# Substitutions in a minibinder against a KaiB domain-containing protein

The target was a KaiB domain-containing protein from unclassified Candidatus Rokubacteria.

Target sequence: MGKRPDRRESFVVRLYVADREATAVRAIANLEALCREFLPSGCELEIIDILREPQRGLDDSIMVTPTLIKLAPPPARRIFGDLSNRGRLLDAMGLTGLELSPPRP

Starting binder sequence: MSKEEKKKEKLKEKLVKKFSPFIKDAIEFLKYLKKNGISLDKFKSSEEAEKYMKEEGKGKFPKNEENLAIILMLAKALGITLEELEEAFKKYLQ

Predicted structure:
């Protein structure tokens, strides 16, 4: 049974980084671009630097950066790296069906 | 022990527990840093720490350099010294 996201659903994501190094910058850009294209009305995006907020990194069990955690809608998903593989990013966000269909805002 | 010291100790234990799958590599790397007089202040980013491990380690810490770099950066951000971190990992191993 596959999940099809509703554009009205509220997406909650956290992107953990360790300073704004090159890989972190690419991950942020890739995530923001995806949110603009597919989630114009409903993405709660939080970018967390574990060097500034280490407790949050520990609480979410961050063992590498960048780490993307999609918290909502269920199921929760984690992916790692600069998020340059758009197919993997869309799959992690639960948006794969939208990519295969011609989207209209 | 002050409230701040108790909080730091709890965070140190949490860090060690979260990274326990890497405990042997972590202890070995921390010993290397201590032997060479290297403090956490040397590393300004996880990328620098990872690069340092790959270049200076020459395969001694394979497959775990990313994770070890995050351990160091979290310890630095939490104010945990290399000595404290090594002792905490060793205590956990016992």
């Amino acid at each position: 049974m596959g999940k099809r996201p509703d554009r009205r659903e509220s997406f909650v994501v956290r992107l953990y980084v360790a300073d704004r190094e090159a890989t972190a910058v690419r991950a942020i850009a890739n995530l923001e671009a995806l949110c603009r294209e597919f989630l114009p009305s409903g993405c709660e995006l939080e970018i967390i630097d574990i060097l500034r907020e280490p407790q949050r990194g520990l609480d979410d069990s961050i063992m590498v950066t960048p780490t993307l955690i999609k918290l909502a809608p269920p199921p929760a998903r984690r992916i790692f790296g600069d998020l340059s593989n758009r197919g993997r990013l869309l799959d992690a966000m639960g948006l794969t069906g939208l990519e295969l269909s011609p989207p209209r805002p | 022990m002050s409230k701040e010291e108790k909080k730091k100790e709890k965070l140190k234990e949490k860090l060690v527990k979260k990274f326990s799958p890497f405990i042997k590599d972590a202890i070995e790397f921390l010993k290397y840093l201590k032997k060479n007089g290297i403090s956490l202040d040397k590393f300004k980013s996880s990328e620098e720490a990872e690069k340092y491990m790959k270049e200076e380690g020459k395969g001694k810490f394979p497959k775990n350099e990313e994770n070890l770099a995050i351990i160091l950066m979290l310890a630095k951000a939490l104010g945990i010294t290399l000595e404290e971190l090594e002792e905490a990992f060793k205590k956990y191993l016992q």

All structures and binding effects described here were predicted by computation, and none was measured.

1. The first candidate carried Phe22His, in a binder loop where the phenylalanine only grazed the target's Met63. Predicted affinity decreased sharply, and the starting design remained the running best. No reliable bound arrangement emerged. So slight a contact hardly explained the loss, though the hydrophobic ring may have supported the binder's own fold.

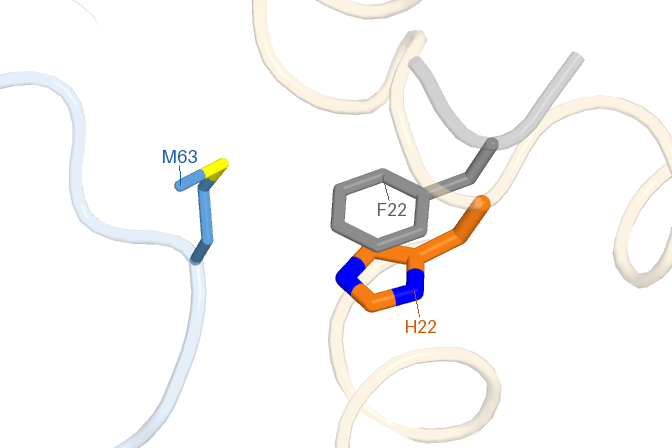
Phe22His is shown with the old side chain in gray, the new one in orange and the target's Met63 in blue. These views use one predicted model apiece and draw its polar contacts as dashes; a bond that most other predictions lack is treated as absent in the text.

2. Lys18Arg changed a lysine in binder helix 1 that rested against the target's Ser61 and hydrogen-bonded to both that serine and the backbone of target Leu58. Predicted affinity was essentially unchanged, and the substitution was not kept. Arginine reproduced these contacts, suggesting that either long, positively charged hydrogen-bond donor could serve here.

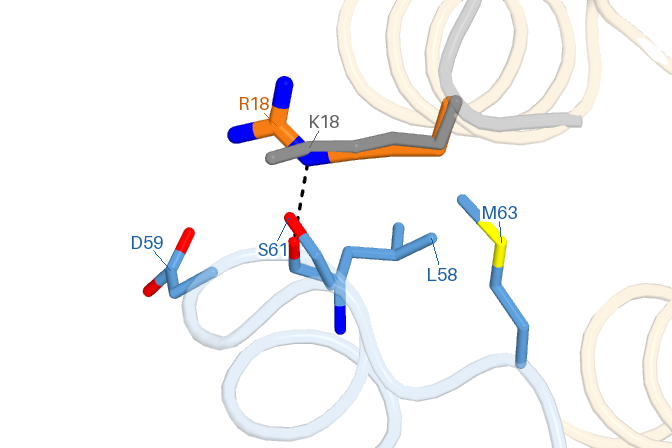
Lys18Arg is shown with target residues Leu58, Asp59, Ser61 and Met63.

3. In binder helix 4, Glu66Arg reversed the charge of a residue lying against the target's Val64. The candidate performed about as well in silico as the running best, which stayed in place. Arginine still touched Val64, while the binder's Lys18 lost its hydrogen bond to the backbone of target Leu58. The valine contact probably relied on side-chain carbons, which both residues supply regardless of charge.

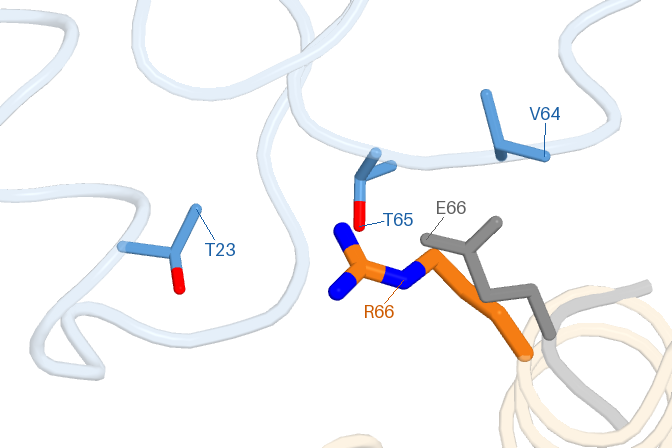
Glu66Arg appears beside the target's Thr23, Val64 and Thr65.

4. Ile70Ala shortened a helix 4 side chain nestled among the target's Ile50, Met63, Val64 and Thr65. This candidate underperformed badly in silico and was dropped. It could not be placed on the target with confidence. Alanine's lone methyl group likely left a gap in the largely hydrophobic patch that isoleucine had covered.

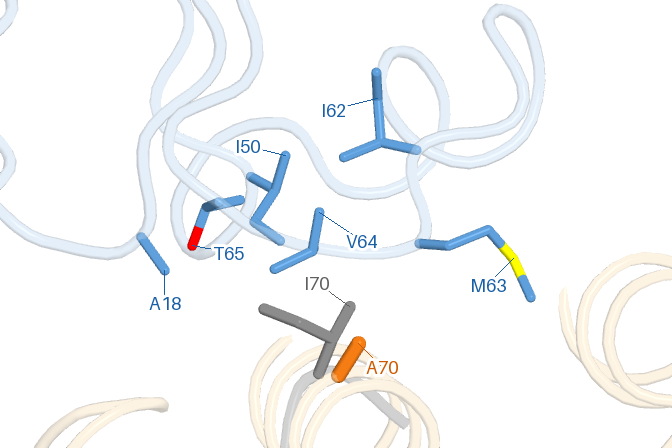
Ile70Ala is drawn with target residues Ala18, Ile50, Ile62, Met63, Val64 and Thr65.

5. Glu47Lys reversed a charge in binder helix 3, where the glutamate sat close to the target's Glu21, also negative. Predicted affinity increased, and the candidate became the running best, carrying Lys47 forward. The lysine lay against Glu21, although no salt bridge was modelled. The gain plausibly came from replacing repulsion between like charges with a more favorable electrostatic pairing.

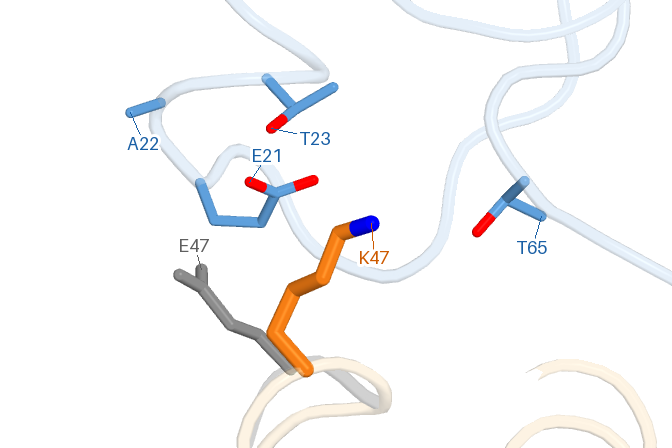
Glu47Lys is shown with the target's Glu21, Ala22, Thr23 and Thr65.

6. Leu11Phe put an aromatic ring in helix 1, where leucine touched the target's Gln55. Relative to the running best, predicted affinity decreased steeply, so leucine stayed. The complex was too uncertain to assign new contacts. Both residues are hydrophobic, which suggested that the trouble lay in the shape of the rigid ring.

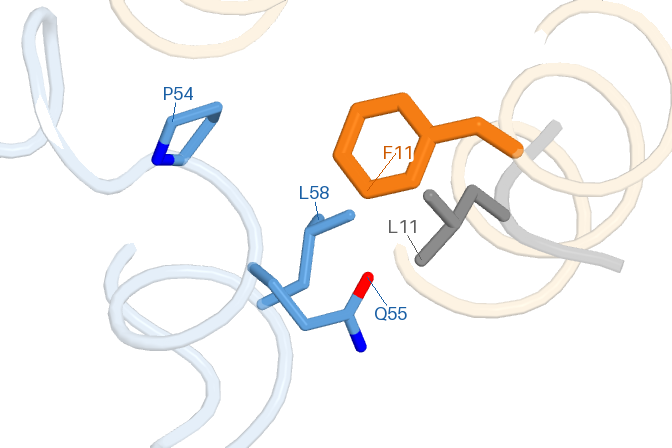
Leu11Phe appears with target residues Pro54, Gln55 and Leu58.

7. Lys14Ile replaced a helix 1 lysine that leaned on the target's Leu58 and formed a salt bridge with its Asp59. A large decrease in predicted affinity ruled the substitution out, and no dependable binding mode was found. Lysine can offer its carbon chain to a hydrophobic neighbor and its charged tip to an acid. Isoleucine has no such tip, so losing the salt bridge was a likely cause.

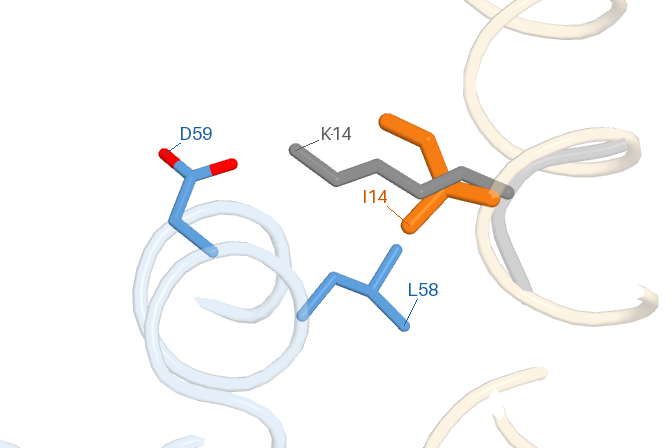
Lys14Ile is laid onto the earlier design's pose, beside the target's Leu58 and Asp59.

8. Ile70Trp enlarged the binder residue that met the target's Ile50, Met63, Val64 and Thr65. The candidate underperformed the running best by a wide margin in silico and was set aside. Its position on the target was unresolved. Taken with the alanine result, this implied a site with a closely defined size, where extra hydrophobic bulk could not make up for poor fit.

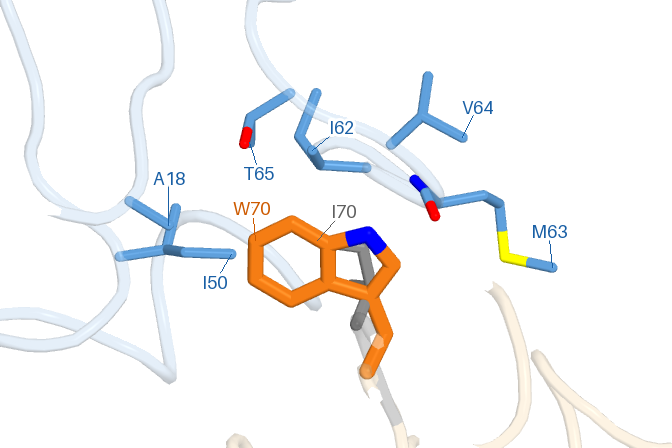
Ile70Trp is shown among target residues Ala18, Ile50, Ile62, Met63, Val64 and Thr65.

9. Asn67Pro removed a helix 4 asparagine that hydrogen-bonded to the backbone of the target's Met63. Predicted affinity held roughly steady, and the running best kept its asparagine. Proline made no such bond and only brushed Met63. Either the bond contributed little or proline's rigidity offset its loss; the contacts could not distinguish these possibilities.

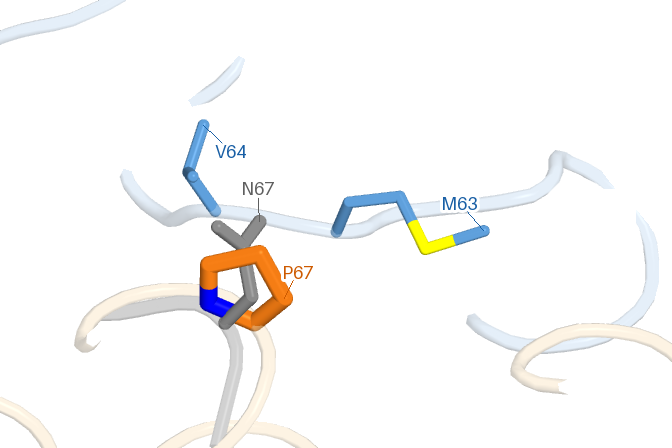
Asn67Pro is drawn next to the target's Met63 and Val64.

10. Ala77Ile added bulk in helix 4, where alanine's methyl group sat against the target's Leu51 and Pro54. Predicted affinity decreased greatly, and alanine was retained. No trustworthy complex was obtained. The helix probably approached the target too closely here to admit a larger side chain.

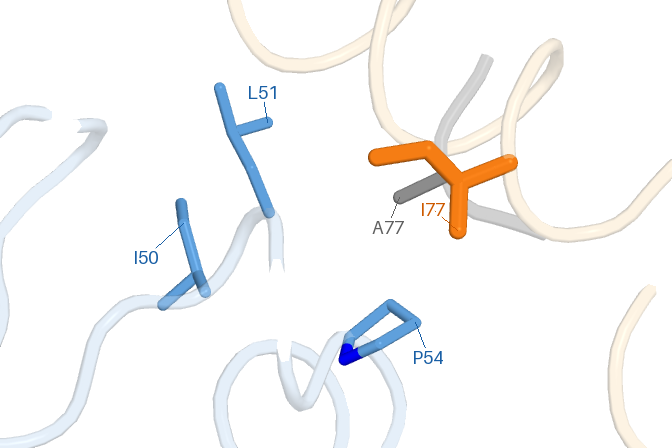
Ala77Ile appears with target residues Ile50, Leu51 and Pro54.

11. Leu15Ala trimmed a helix 1 leucine in contact with the target's Leu58. In silico, the candidate underperformed severely and went no further. It lacked a well-defined placement on the target. Alanine was probably too short to maintain the hydrophobic contact, and it may also have loosened the binder's own packing.

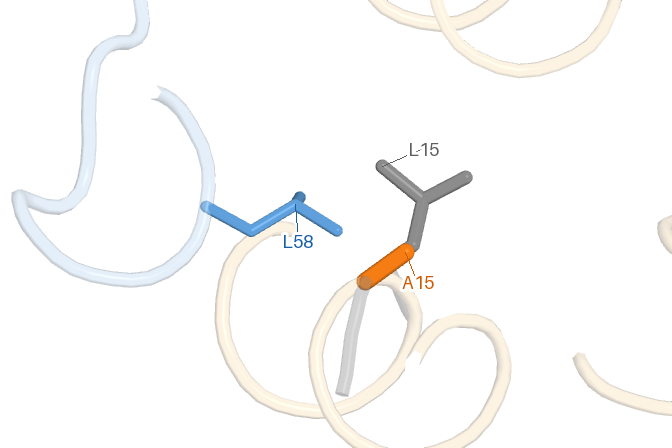
Leu15Ala is shown beside the target's Leu58.

12. Ala77Leu again replaced the binder alanine facing the target's Leu51 and Pro54. The result was a large decrease in predicted affinity, leaving the running best unchanged. The bound arrangement was uncertain. Leucine suits helices better than isoleucine does, so the similar outcomes pointed to crowding as the shared problem.

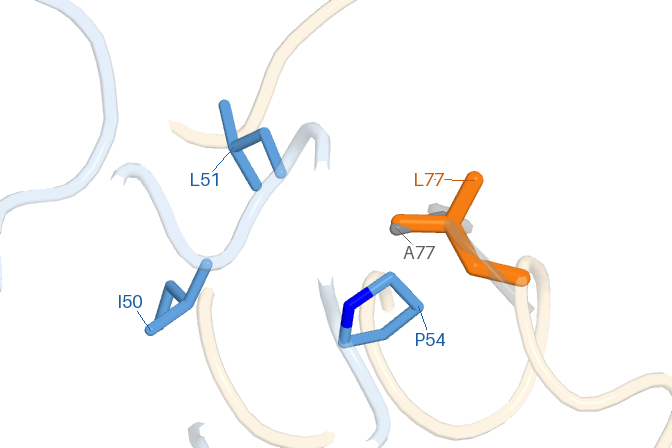
Ala77Leu is drawn with the target's Ile50, Leu51 and Pro54.

13. Leu11His introduced a polar ring where the binder's leucine met the target's Gln55. This candidate underperformed heavily in silico and was discarded. Histidine nevertheless hydrogen-bonded to Gln55 and touched target Leu58, so the contacts did not explain the loss. As with phenylalanine, a flat ring may have fitted less well than leucine. A new hydrogen bond in a model was no guarantee of a better design.

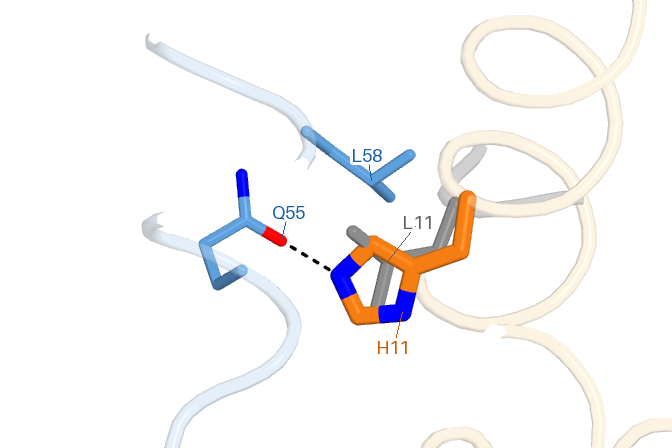
Leu11His appears beside target residues Gln55 and Leu58.

14. Leu74Phe placed an aromatic ring in helix 4, where leucine contacted the target's Ile50 and Pro54. The candidate outperformed the running best in silico and took its place, now carrying Glu47Lys + Leu74Phe. Phenylalanine kept leucine's contacts and also reached the target's Gly57, Leu58 and Ile62, while the binder's Lys18 stopped resting against target Ser61. Glycine has no side chain and can leave a hollow on a helix surface, which the ring probably filled more completely.

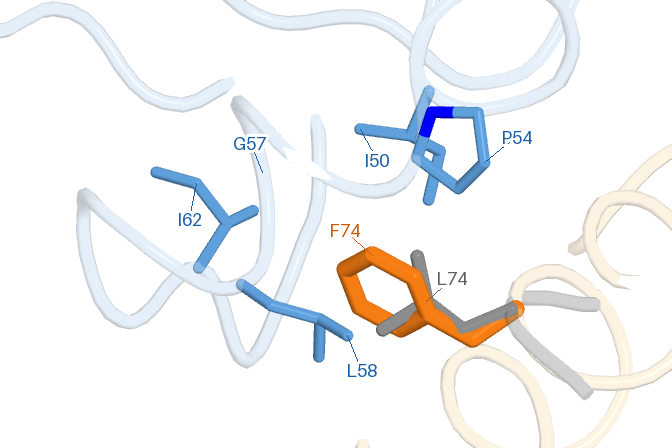
Leu74Phe is shown with the target's Ile50, Pro54, Gly57, Leu58 and Ile62.

15. Phe74Met exchanged that ring, which spanned the target's Ile50, Pro54, Gly57, Leu58 and Ile62, for a flexible chain. Predicted affinity decreased sharply, and phenylalanine stayed. Methionine reached all of these residues except Ile62, and the binder's Lys18 gained a contact with target Leu58. So large a loss from a modest change in neighbors suggested that the ring's breadth and rigidity mattered as well as its reach.

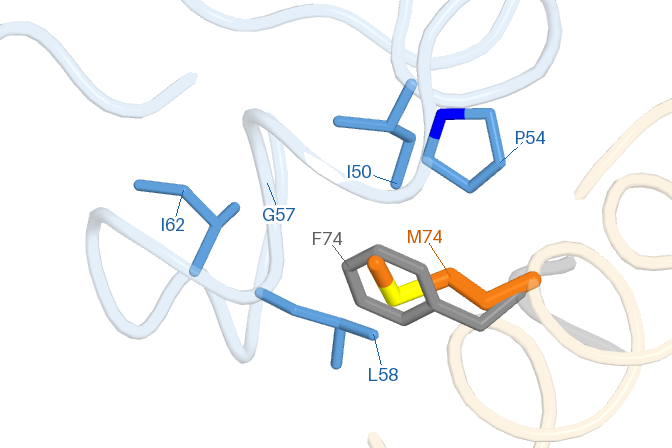
Phe74Met is drawn among target residues Ile50, Pro54, Gly57, Leu58 and Ile62.

16. Phe74Ile set a shorter, branched side chain into the same target pocket that the ring had occupied. It underperformed greatly in silico and was not adopted. Isoleucine touched only the target's Ile50 and Leu58, giving up Pro54, Gly57 and Ile62. Hydrophobic character alone was apparently insufficient when much of the pocket went unfilled.

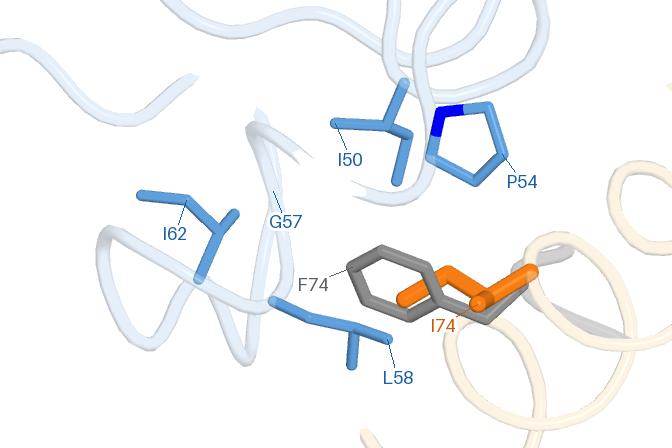
Phe74Ile appears with the target's Ile50, Pro54, Gly57, Leu58 and Ile62.

17. Leu78Arg brought a positive charge to a helix 4 position where leucine lay against the target's Pro54. A steep decrease in predicted affinity followed, and leucine was kept. No convincing bound structure emerged. Arginine's charged group is costly to withdraw from water, and the nonpolar proline ring probably offered little in return.

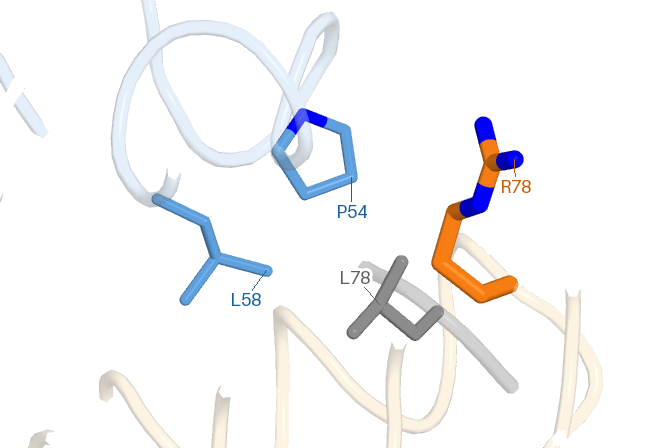
Leu78Arg is shown near target residues Pro54 and Leu58.

18. Ile70Glu put an acid in place of the binder isoleucine that contacted the target's Ile50, Met63, Val64 and Thr65. The candidate underperformed by a large margin in silico, and the running best stood. Its contacts could not be established reliably. Burying a charge without a positive partner was likely unfavorable, in keeping with a site that needed both nonpolar chemistry and a close fit.

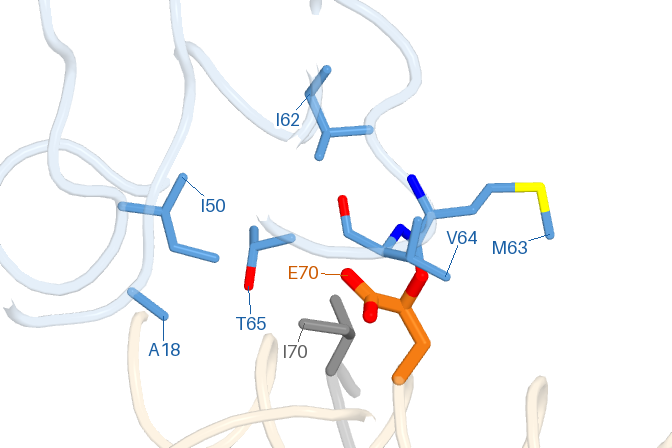
Ile70Glu is drawn with the target's Ala18, Ile50, Ile62, Met63, Val64 and Thr65.

The best design overall was Glu47Lys + Leu74Phe, which far outperformed the starting design in silico and had a confidently predicted interface.

Final binder sequence: MSKEEKKKEKLKEKLVKKFSPFIKDAIEFLKYLKKNGISLDKFKSSKEAEKYMKEEGKGKFPKNEENLAIILMFAKALGITLEELEEAFKKYLQ

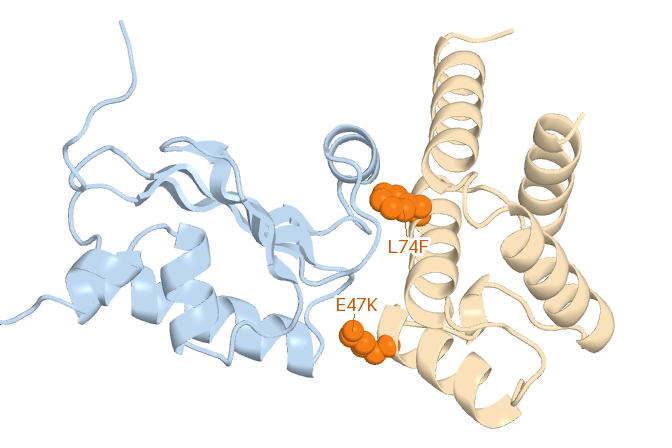
The whole final complex is shown with the target in pale blue, the binder in pale orange and the side chains changed by Glu47Lys + Leu74Phe as orange spheres.

For this target, the predictions favored a closely fitted hydrophobic face on binder helix 4. Position 70 did best with the medium-sized isoleucine against the target's Ile50, Met63, Val64 and Thr65. Position 74 did best with phenylalanine, whose ring extended from the target's Ile50 and Pro54 to its Gly57, Leu58 and Ile62. Near target Pro54, the preference was for a small alanine at binder position 77 and a nonpolar leucine at 78. The binder's Met73 and Phe19 also touched the target, at Leu51 and Met63 respectively, but were never varied.

On binder helix 1, the predictions favored leucines at 11 and 15, against the target's Gln55 and Leu58, and a lysine at 14 to pair with its Asp59. On helix 3, they favored a positive side chain at 47 beside target Glu21; in the final model, this lysine also touched the target's Thr23 and hydrogen-bonded to the backbone of its Thr65. Binder positions 18, 66 and 67 each tolerated the one substitution tried, without gain.

The binder changes to avoid, according to the predictions, were charges at 70 or 78, a negative charge at 47, loss of the lysine at 14, rings at 11, extra bulk at 70 or 77, and smaller side chains at 15, 70 or 74. Added hydrophobic bulk increased predicted affinity only at 74, where the target appeared to have room for it.